# A minibinder against Arenibacter glyoxalase

Target, glyoxalase from Arenibacter: MDTLKVKGVLETALYVSNLQVSIDFYKAIFNIDILIENQSFCALNIFNKQVLLLFQKGSASQGSSSSGGIIPPHDGFGNLHLAFCISEIDLFPWKEWLTKNKVEIESEYKWERGGTSLYFRDPDNHLLELATPGLWTIY

Starting binder: GESKEEIKKRMEKGADEYIKLLLKYAKDTKDKKFAKLLKKLKKNIRKKSVEENIKFHKKVIKESKNNTHKNVARFFLMYYEELQ

The two are predicted to dock like this:
């Protein structure tokens, strides 16, 4: 029974050891705009469709409060994974761009159903992926 | 790192495969202007100087109204600027 549905994933979060280093990395590699930035976190605009949050590790572990209410505590551990979709014709340019920026492509994986994924790391060793269409029915 | 000769060889090899994919894309999307651009770009790689190719791609970036055409030009511009 389908009475209530969300519209999608609005935001996702990564937890990072050095916020400014991570901000510099994501801006340089992905050329994306900052929506909000302070000492505790940065909100990145993923092409007007989603928000990527970068939190300084520990900054959200106590939660926060303001006139709007309480944001409960949250945190993350380990090497997390995030994938961005790209078009098929941009695969080769992305490979050259990552090489030019001294970002090692750890794996180039060809999916049986179609599509290719490029895997590499951010400064905290979170696993990043650029994926062309094929594996999933949605991109 | 990489010498200018190594960059040139790497790019020439990759460019042939990339242009083949782009020509298929231009055919599938019926983008005749892109097909003409790609054929000229393919010829220029081996027949025009580094400086002439830089000028060509900067002009495409400045004048084209199509983001795909611009992005392809930006990619090749990056390559040629390494050869300066």
């Amino acid at each position: 029974m389908d009475t209530l549905k969300v519209k999608g994933v609005l935001e996702t979060a990564l937890y990072v050891s050095n916020l400014q280093v991570s901000i510099d990395f994501y801006k340089a590699i992905f050329n994306i705009d900052i929506l909000i930035e302070n000492q505790s976190f940065c909100a990145l605009n993923i092409f007007n469709k989603q928000v990527l949050l970068l939190f300084q590790k520990g900054s959200a572990s106590q939660g926060s409060s303001s006139s709007g209410g309480i944001i409960p505590p949250h945190d993350g551990f380990g090497n997390l994974h995030l994938a961005f979709c790209i078009s098929e014709i941009d695969l080769f340019p992305w490979k050259e761009w990552l090489t030019k920026n001294k970002v090692e492509i750890e794996s180039e994986y060809k999916w049986e159903r179609g599509g290719t994924s490029l895997y590499f790391r951010d400064p905290d060793n979170h696993l990043l992926e650029l994926a062309t269409p094929g594996l999933w029915t949605i991109y | 790192g990489e010498s200018k000769e190594e960059i040139k060889k790497r790019m020439e090899k990759g460019a042939d495969e990339y242009i083949k994919l782009l020509l298929k894309y231009a055919k599938d999307t019926k983008d005749k202007k892109f097909a003409k651009l790609l054929k000229k770009l393919k010829k220029n790689i081996r027949k025009k100087s580094v400086e002439e190719n830089i000028k060509f791609h900067k002009k495409v970036i400045k004048e084209s109204k199509n983001n795909t055409h611009k992005n392809v030009a930006r990619f090749f511009l990056m390559y040629y600027e390494e050869l300066q």

All structures and binding effects described here were computed, not measured.

## The contacts around target F92 and I89

With Y18→L, F75→Y and M78→I, the binder was predicted to bind far more loosely than the starting design, the first incumbent. Binder Y18, on helix 1, had hydrogen-bonded to the backbone of target I89 and lain against target F92 and P93. On binder helix 4, F75 had covered target F92, P93 and E96, while M78 met target W97 and K100. The variant could not be placed reliably, and no single edit could be blamed.

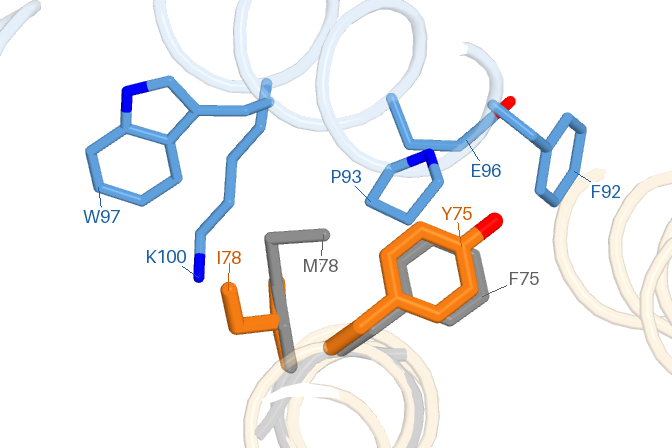
F75→Y and M78→I overlaid on the earlier pose near target F92, P93, E96, W97 and K100, with old side chains gray, new ones orange and target residues blue. Here and below, any dashes link polar atoms that lie close in one sampled model; the description keeps to bonds found in a majority of the models.

The Y18→I, F75→W and M78→T variant was expected to lose much of the incumbent's affinity. It too lacked a dependable pose. Isoleucine and threonine branch close to the backbone and suit helices poorly, while tryptophan may have been too bulky against target F92 and P93.

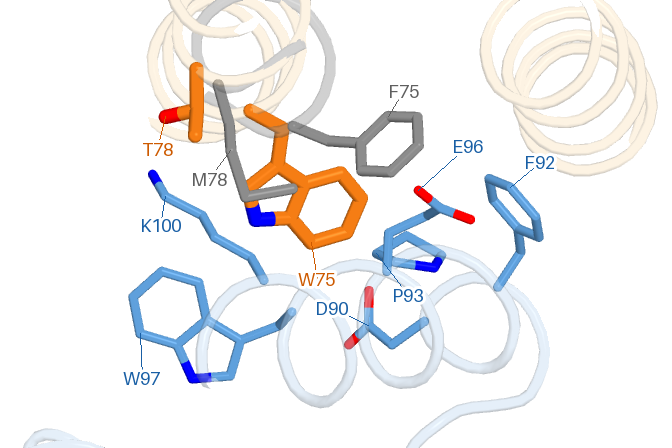
F75→W and M78→T near target F92, P93, E96, W97 and K100.

Computed against the incumbent, Y18→F, L22→I and Y25→H were strongly negative for binding. All three original residues had contacted target I89, and no clear binding mode remained. Phenylalanine lacks tyrosine's hydrogen-bonding hydroxyl, and the other edits may have spoiled the nonpolar fit around target I89.

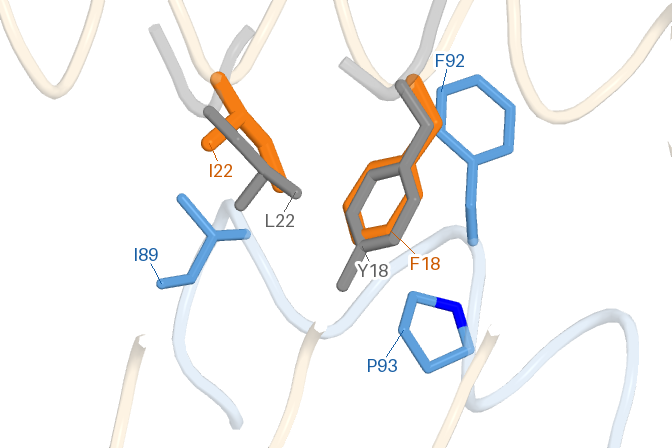
Y18→F and L22→I beside target I89, F92 and P93.

Put simply, M11→F and L21→V made the modelled binder stick more tightly, and both were carried forward. Binder M11 had made no lasting contact, whereas F11 rested against target F92. Binder V21 only grazed target E88 and I89, where leucine had packed. The new pairing of aromatic rings was a plausible source of the gain, though neither edit was tested alone.

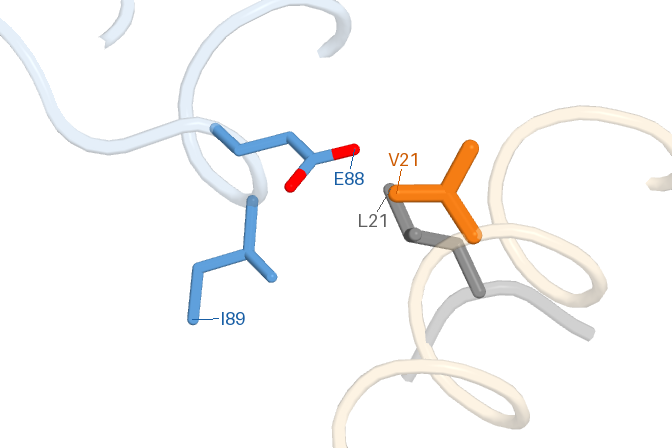
L21→V next to target E88 and I89.

With G1→R, L22→F and E82→D, predicted binding was far looser, and the incumbent stayed. Binder G1 and E82 had only brushed target K102 and K100, respectively, while binder L22 had sat against target I89. A rigid ring may not have fitted there, but the variant's placement was too uncertain to tell.

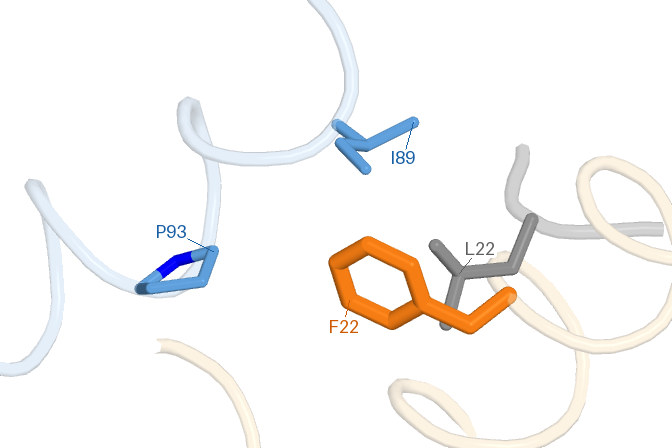
L22→F beside target I89 and P93.

## The contacts extending to target E96 and K100

The F75→L and M78→E variant was predicted to gain a great deal of affinity and became the incumbent. Binder L75 kept the contacts with target F92, P93 and E96 using a smaller side chain. Binder M78 had leaned on target W97, whereas E78 lay along target K100 and formed a salt bridge with it. Glutamate suits a lysine neighbour because their carbon chains can pack while their charged ends pair. Either edit, or both, could have supplied the gain.

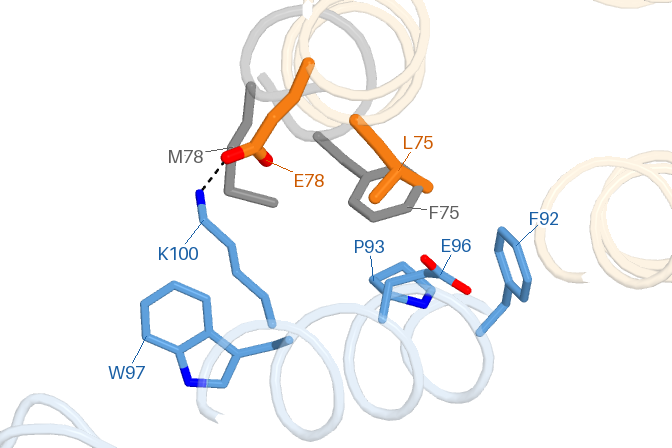
F75→L and M78→E among target F92, P93, E96, W97 and K100.

For E2→I and L75→M, the computed outcome was strongly negative, and neither was kept. Binder position 2, in a loop, lost its faint contact with target T99. Binder M75 still met target F92 and P93 but no longer E96, suggesting that branched leucine filled this spot better than flexible methionine.

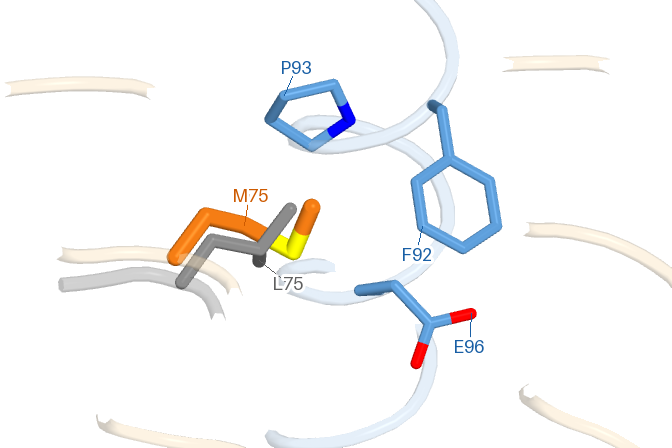
L75→M against target F92, P93 and E96.

Together, F11→Y, Y18→N and E78→Q made the modelled binder stick far less tightly. No trustworthy pose emerged. In the incumbent, F11 had met target F92 and E96, and Y18 had covered target F92 and P93. The edits made both positions more polar and removed the charge that paired with target K100, any of which could have hurt.

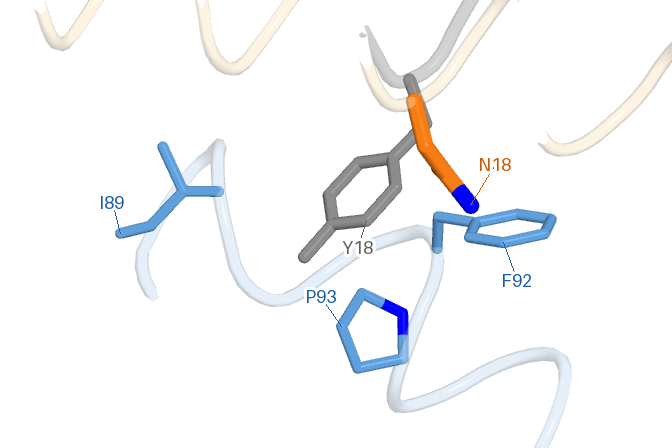
Y18→N overlaid on the earlier pose near target I89, F92 and P93.

With L22→F and L75→G, the binder was expected to hold the target far more loosely. Its position on the target was unresolved. Glycine left no side chain to cover target F92, P93 and E96 and tends to destabilize helices, while the ring at binder position 22 may again have crowded target I89.

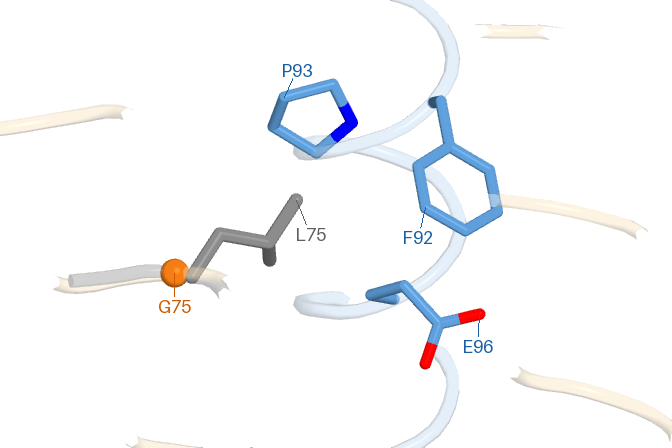
L75→G overlaid on the earlier pose near target F92, P93 and E96.

The R10→F and E78→D variant was predicted to suffer a large loss of affinity. Binder R10 had formed a salt bridge with target E96 and rested on target T99, but F10 only skimmed that glutamate. Binder D78 kept its negative charge yet hardly reached target K100, probably because aspartate is one carbon shorter. The loss of these salt bridges was the likely cause.

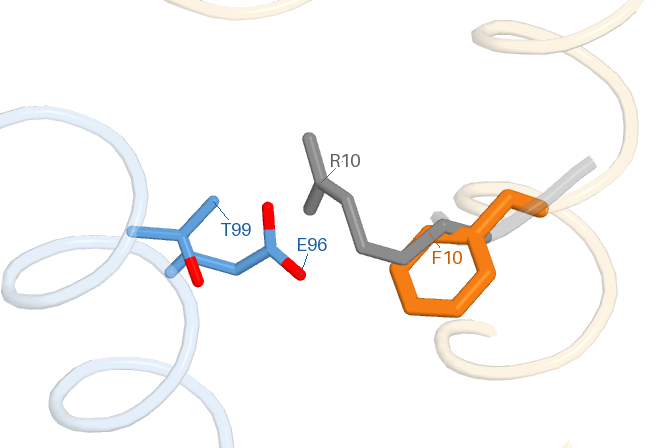
R10→F near target E96 and T99.

## The I89 side of the target site and the binder's periphery

Computed against the incumbent, K13→E, Y18→W and N67→E were positive for binding, and all were carried forward. Binder positions 13 and 67 had no persistent target contact before or after. Binder W18 kept the packing against target F92 and P93 and restored the hydrogen bond to the target I89 backbone, which Y18 had made at the start but no longer showed. Tryptophan's broad ring and NH donor plausibly helped, although the added negative charges could also have contributed.

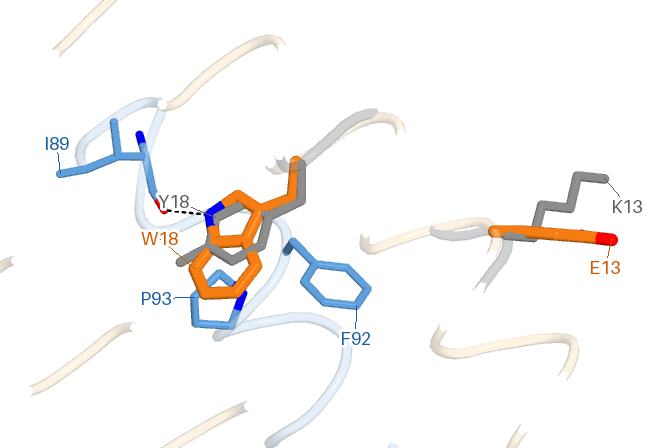
Y18→W and K13→E, shown with target I89, F92 and P93.

Put simply, V50→I, T68→I and L83→I left the modelled binder sticking about as before, so the incumbent stood. Binder I68 settled against target I89, which threonine had scarcely reached, while binder positions 50 and 83 stayed out of steady contact. The added nonpolar packing brought no evident benefit.

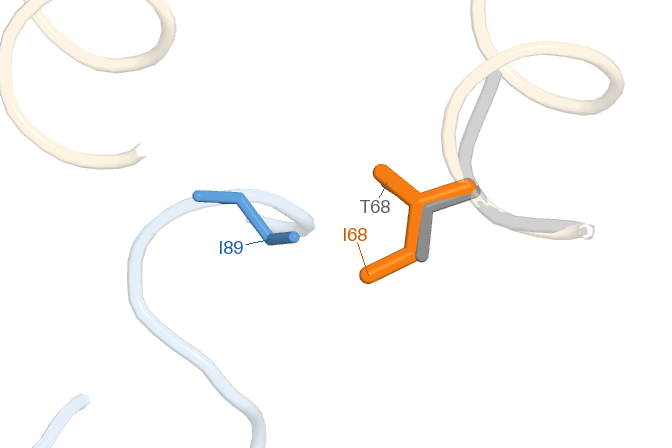
T68→I beside target I89.

With R46→H and T68→I, predicted binding was much like the incumbent's. Neither residue at position 46, on binder helix 2, engaged the target consistently. Binder I68 again met target I89, and the contacts did not explain why no gain followed.

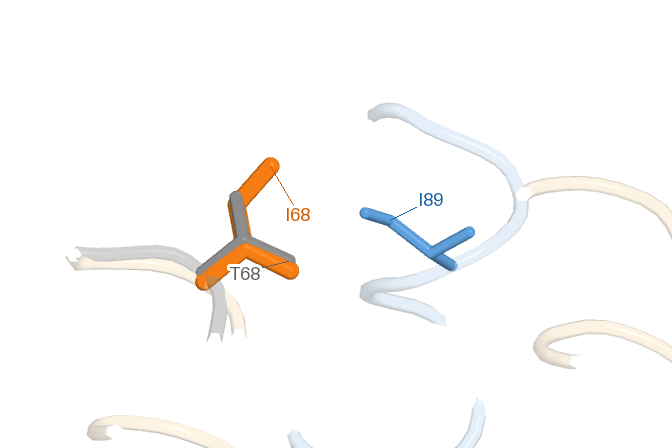
T68→I, shown with target I89.

The K47→E and T68→I variant was expected to keep roughly the incumbent's affinity. The charge reversal on binder helix 2 lay outside the interface, and binder I68 once more packed against target I89. Neither edit was retained.

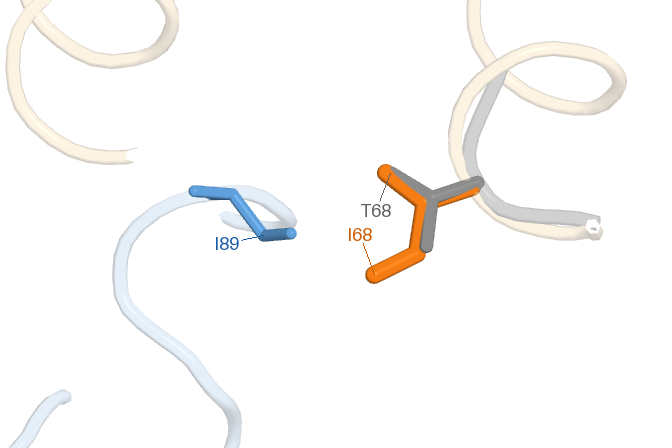
T68→I next to target I89.

For A15→Y and W18→L, the computed effect on binding was strongly negative. Binder A15 had lightly touched target F92, so tyrosine may have lacked room. Leucine at binder position 18 could offer neither the side-chain hydrogen bond to target I89 nor a ring over target F92 and P93. Without a reliable pose, both explanations remained inferences.

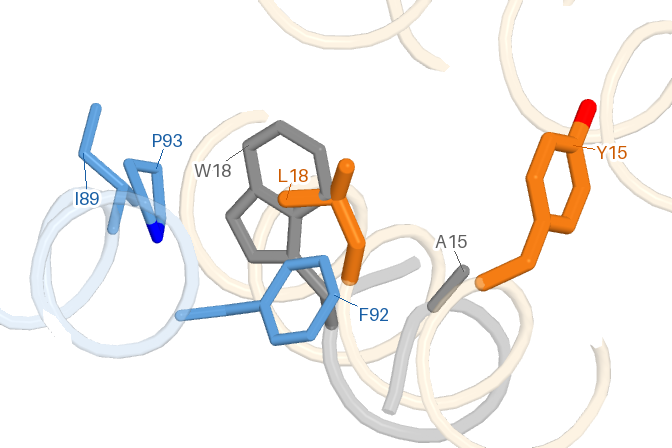
W18→L and A15→Y overlaid on the earlier pose near target I89, F92 and P93.

Together, A15→Q, T68→V and E78→G made the binder stick far less tightly in the prediction, with no settled placement. Binder A15 and T68 had been marginal contacts for target F92 and I89, respectively. Glycine removed the side chain that paired with target K100 and may have weakened binder helix 4, while glutamine may have been too large for position 15.

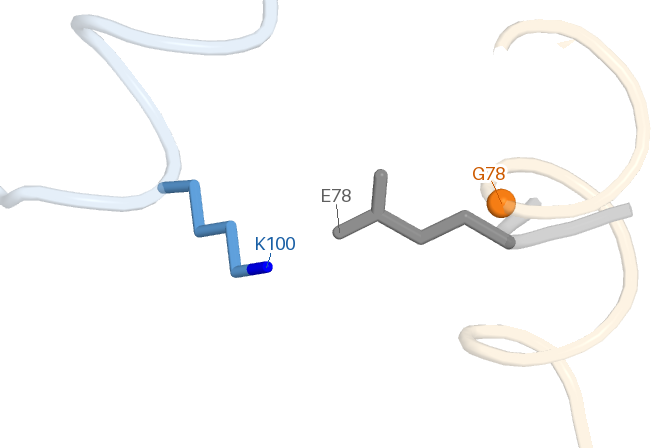
E78→G overlaid on the earlier pose near target K100.

## Binder helices 1, 2 and 3

With K47→E and V50→I, the binder was predicted to bind about as tightly as the incumbent. These positions, on binder helices 2 and 3, made no regular contact with the target in either form, which was consistent with the outcome.

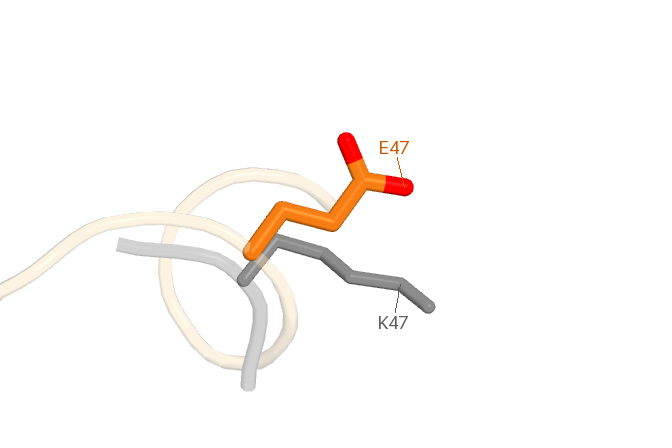
K47→E, with no target residue close enough to be drawn.

The V50→I and F56→M variant was expected to have about the same affinity, and the incumbent was kept. Both edits exchanged one nonpolar side chain for another on binder helix 3, without making or losing a stable target contact.

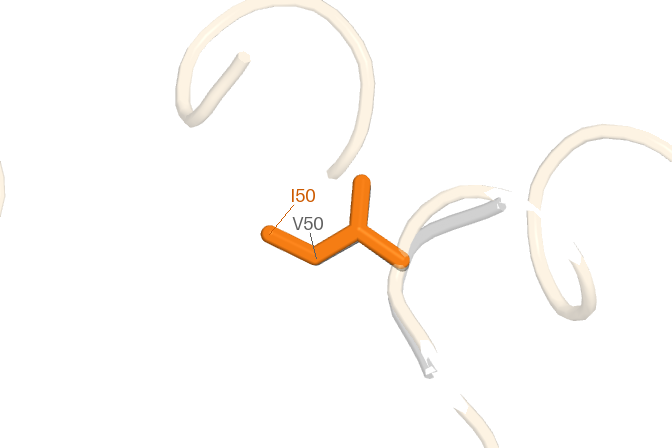
V50→I, with no target residue within drawing distance.

Computed against the incumbent, R10→K, F11→M and L22→F were strongly negative for binding, and no credible pose remained. Lysine kept the charge that had paired with target E96 but had less reach. Methionine gave up the ring that had rested on target F92 and E96. Phenylalanine at binder position 22, facing target I89, accompanied a large predicted loss whenever it appeared, though always alongside other edits.

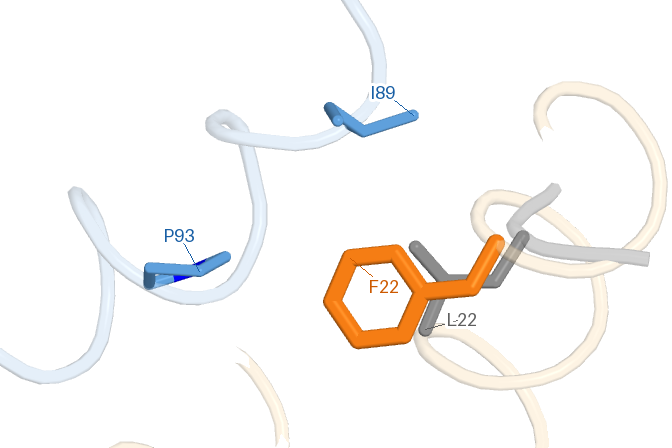
L22→F overlaid on the earlier pose near target I89 and P93.

## The whole interface

The best design carried M11→F, K13→E, Y18→W, L21→V, N67→E, F75→L and M78→E. It was predicted to bind far better than the starting design, and its interface was modelled with confidence.

Final binder: GESKEEIKKRFEEGADEWIKVLLKYAKDTKDKKFAKLLKKLKKNIRKKSVEENIKFHKKVIKESKNETHKNVARLFLEYYEELQ

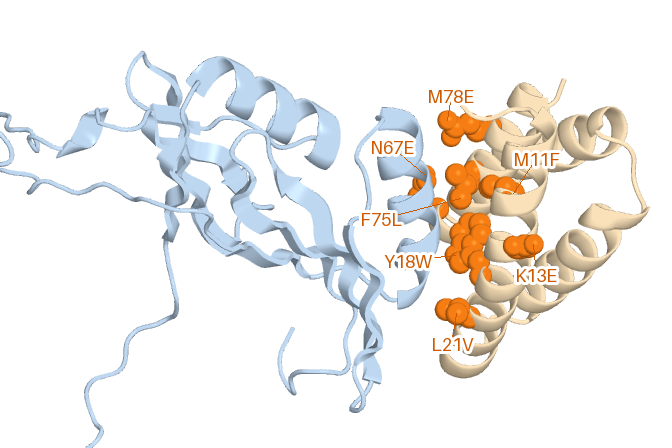
The final complex, with the target pale blue, the binder pale orange and side chains that differ from the start as orange spheres.

The predictions favored a nonpolar patch on binder helices 1 and 4 that covered target I89, F92 and P93. It had phenylalanine at binder position 11, leucine at 75, and an aromatic hydrogen-bond donor at 18, where tryptophan reached the target I89 backbone. Binder V21, L22 and Y25 completed the packing around target I89. Long, charged side chains were favored alongside this patch, with binder R10 pairing with target E96 and binder E78 with target K100.

The predictions disfavored variants that removed the ring or donor at binder position 18, enlarged 15 or 22, replaced F11 or L75, or shortened or neutralized R10 or E78. These edits always came in combinations, so their separate costs remained uncertain. Extra packing at binder position 68 and the edits tried on helices 2 and 3 left predicted binding about the same.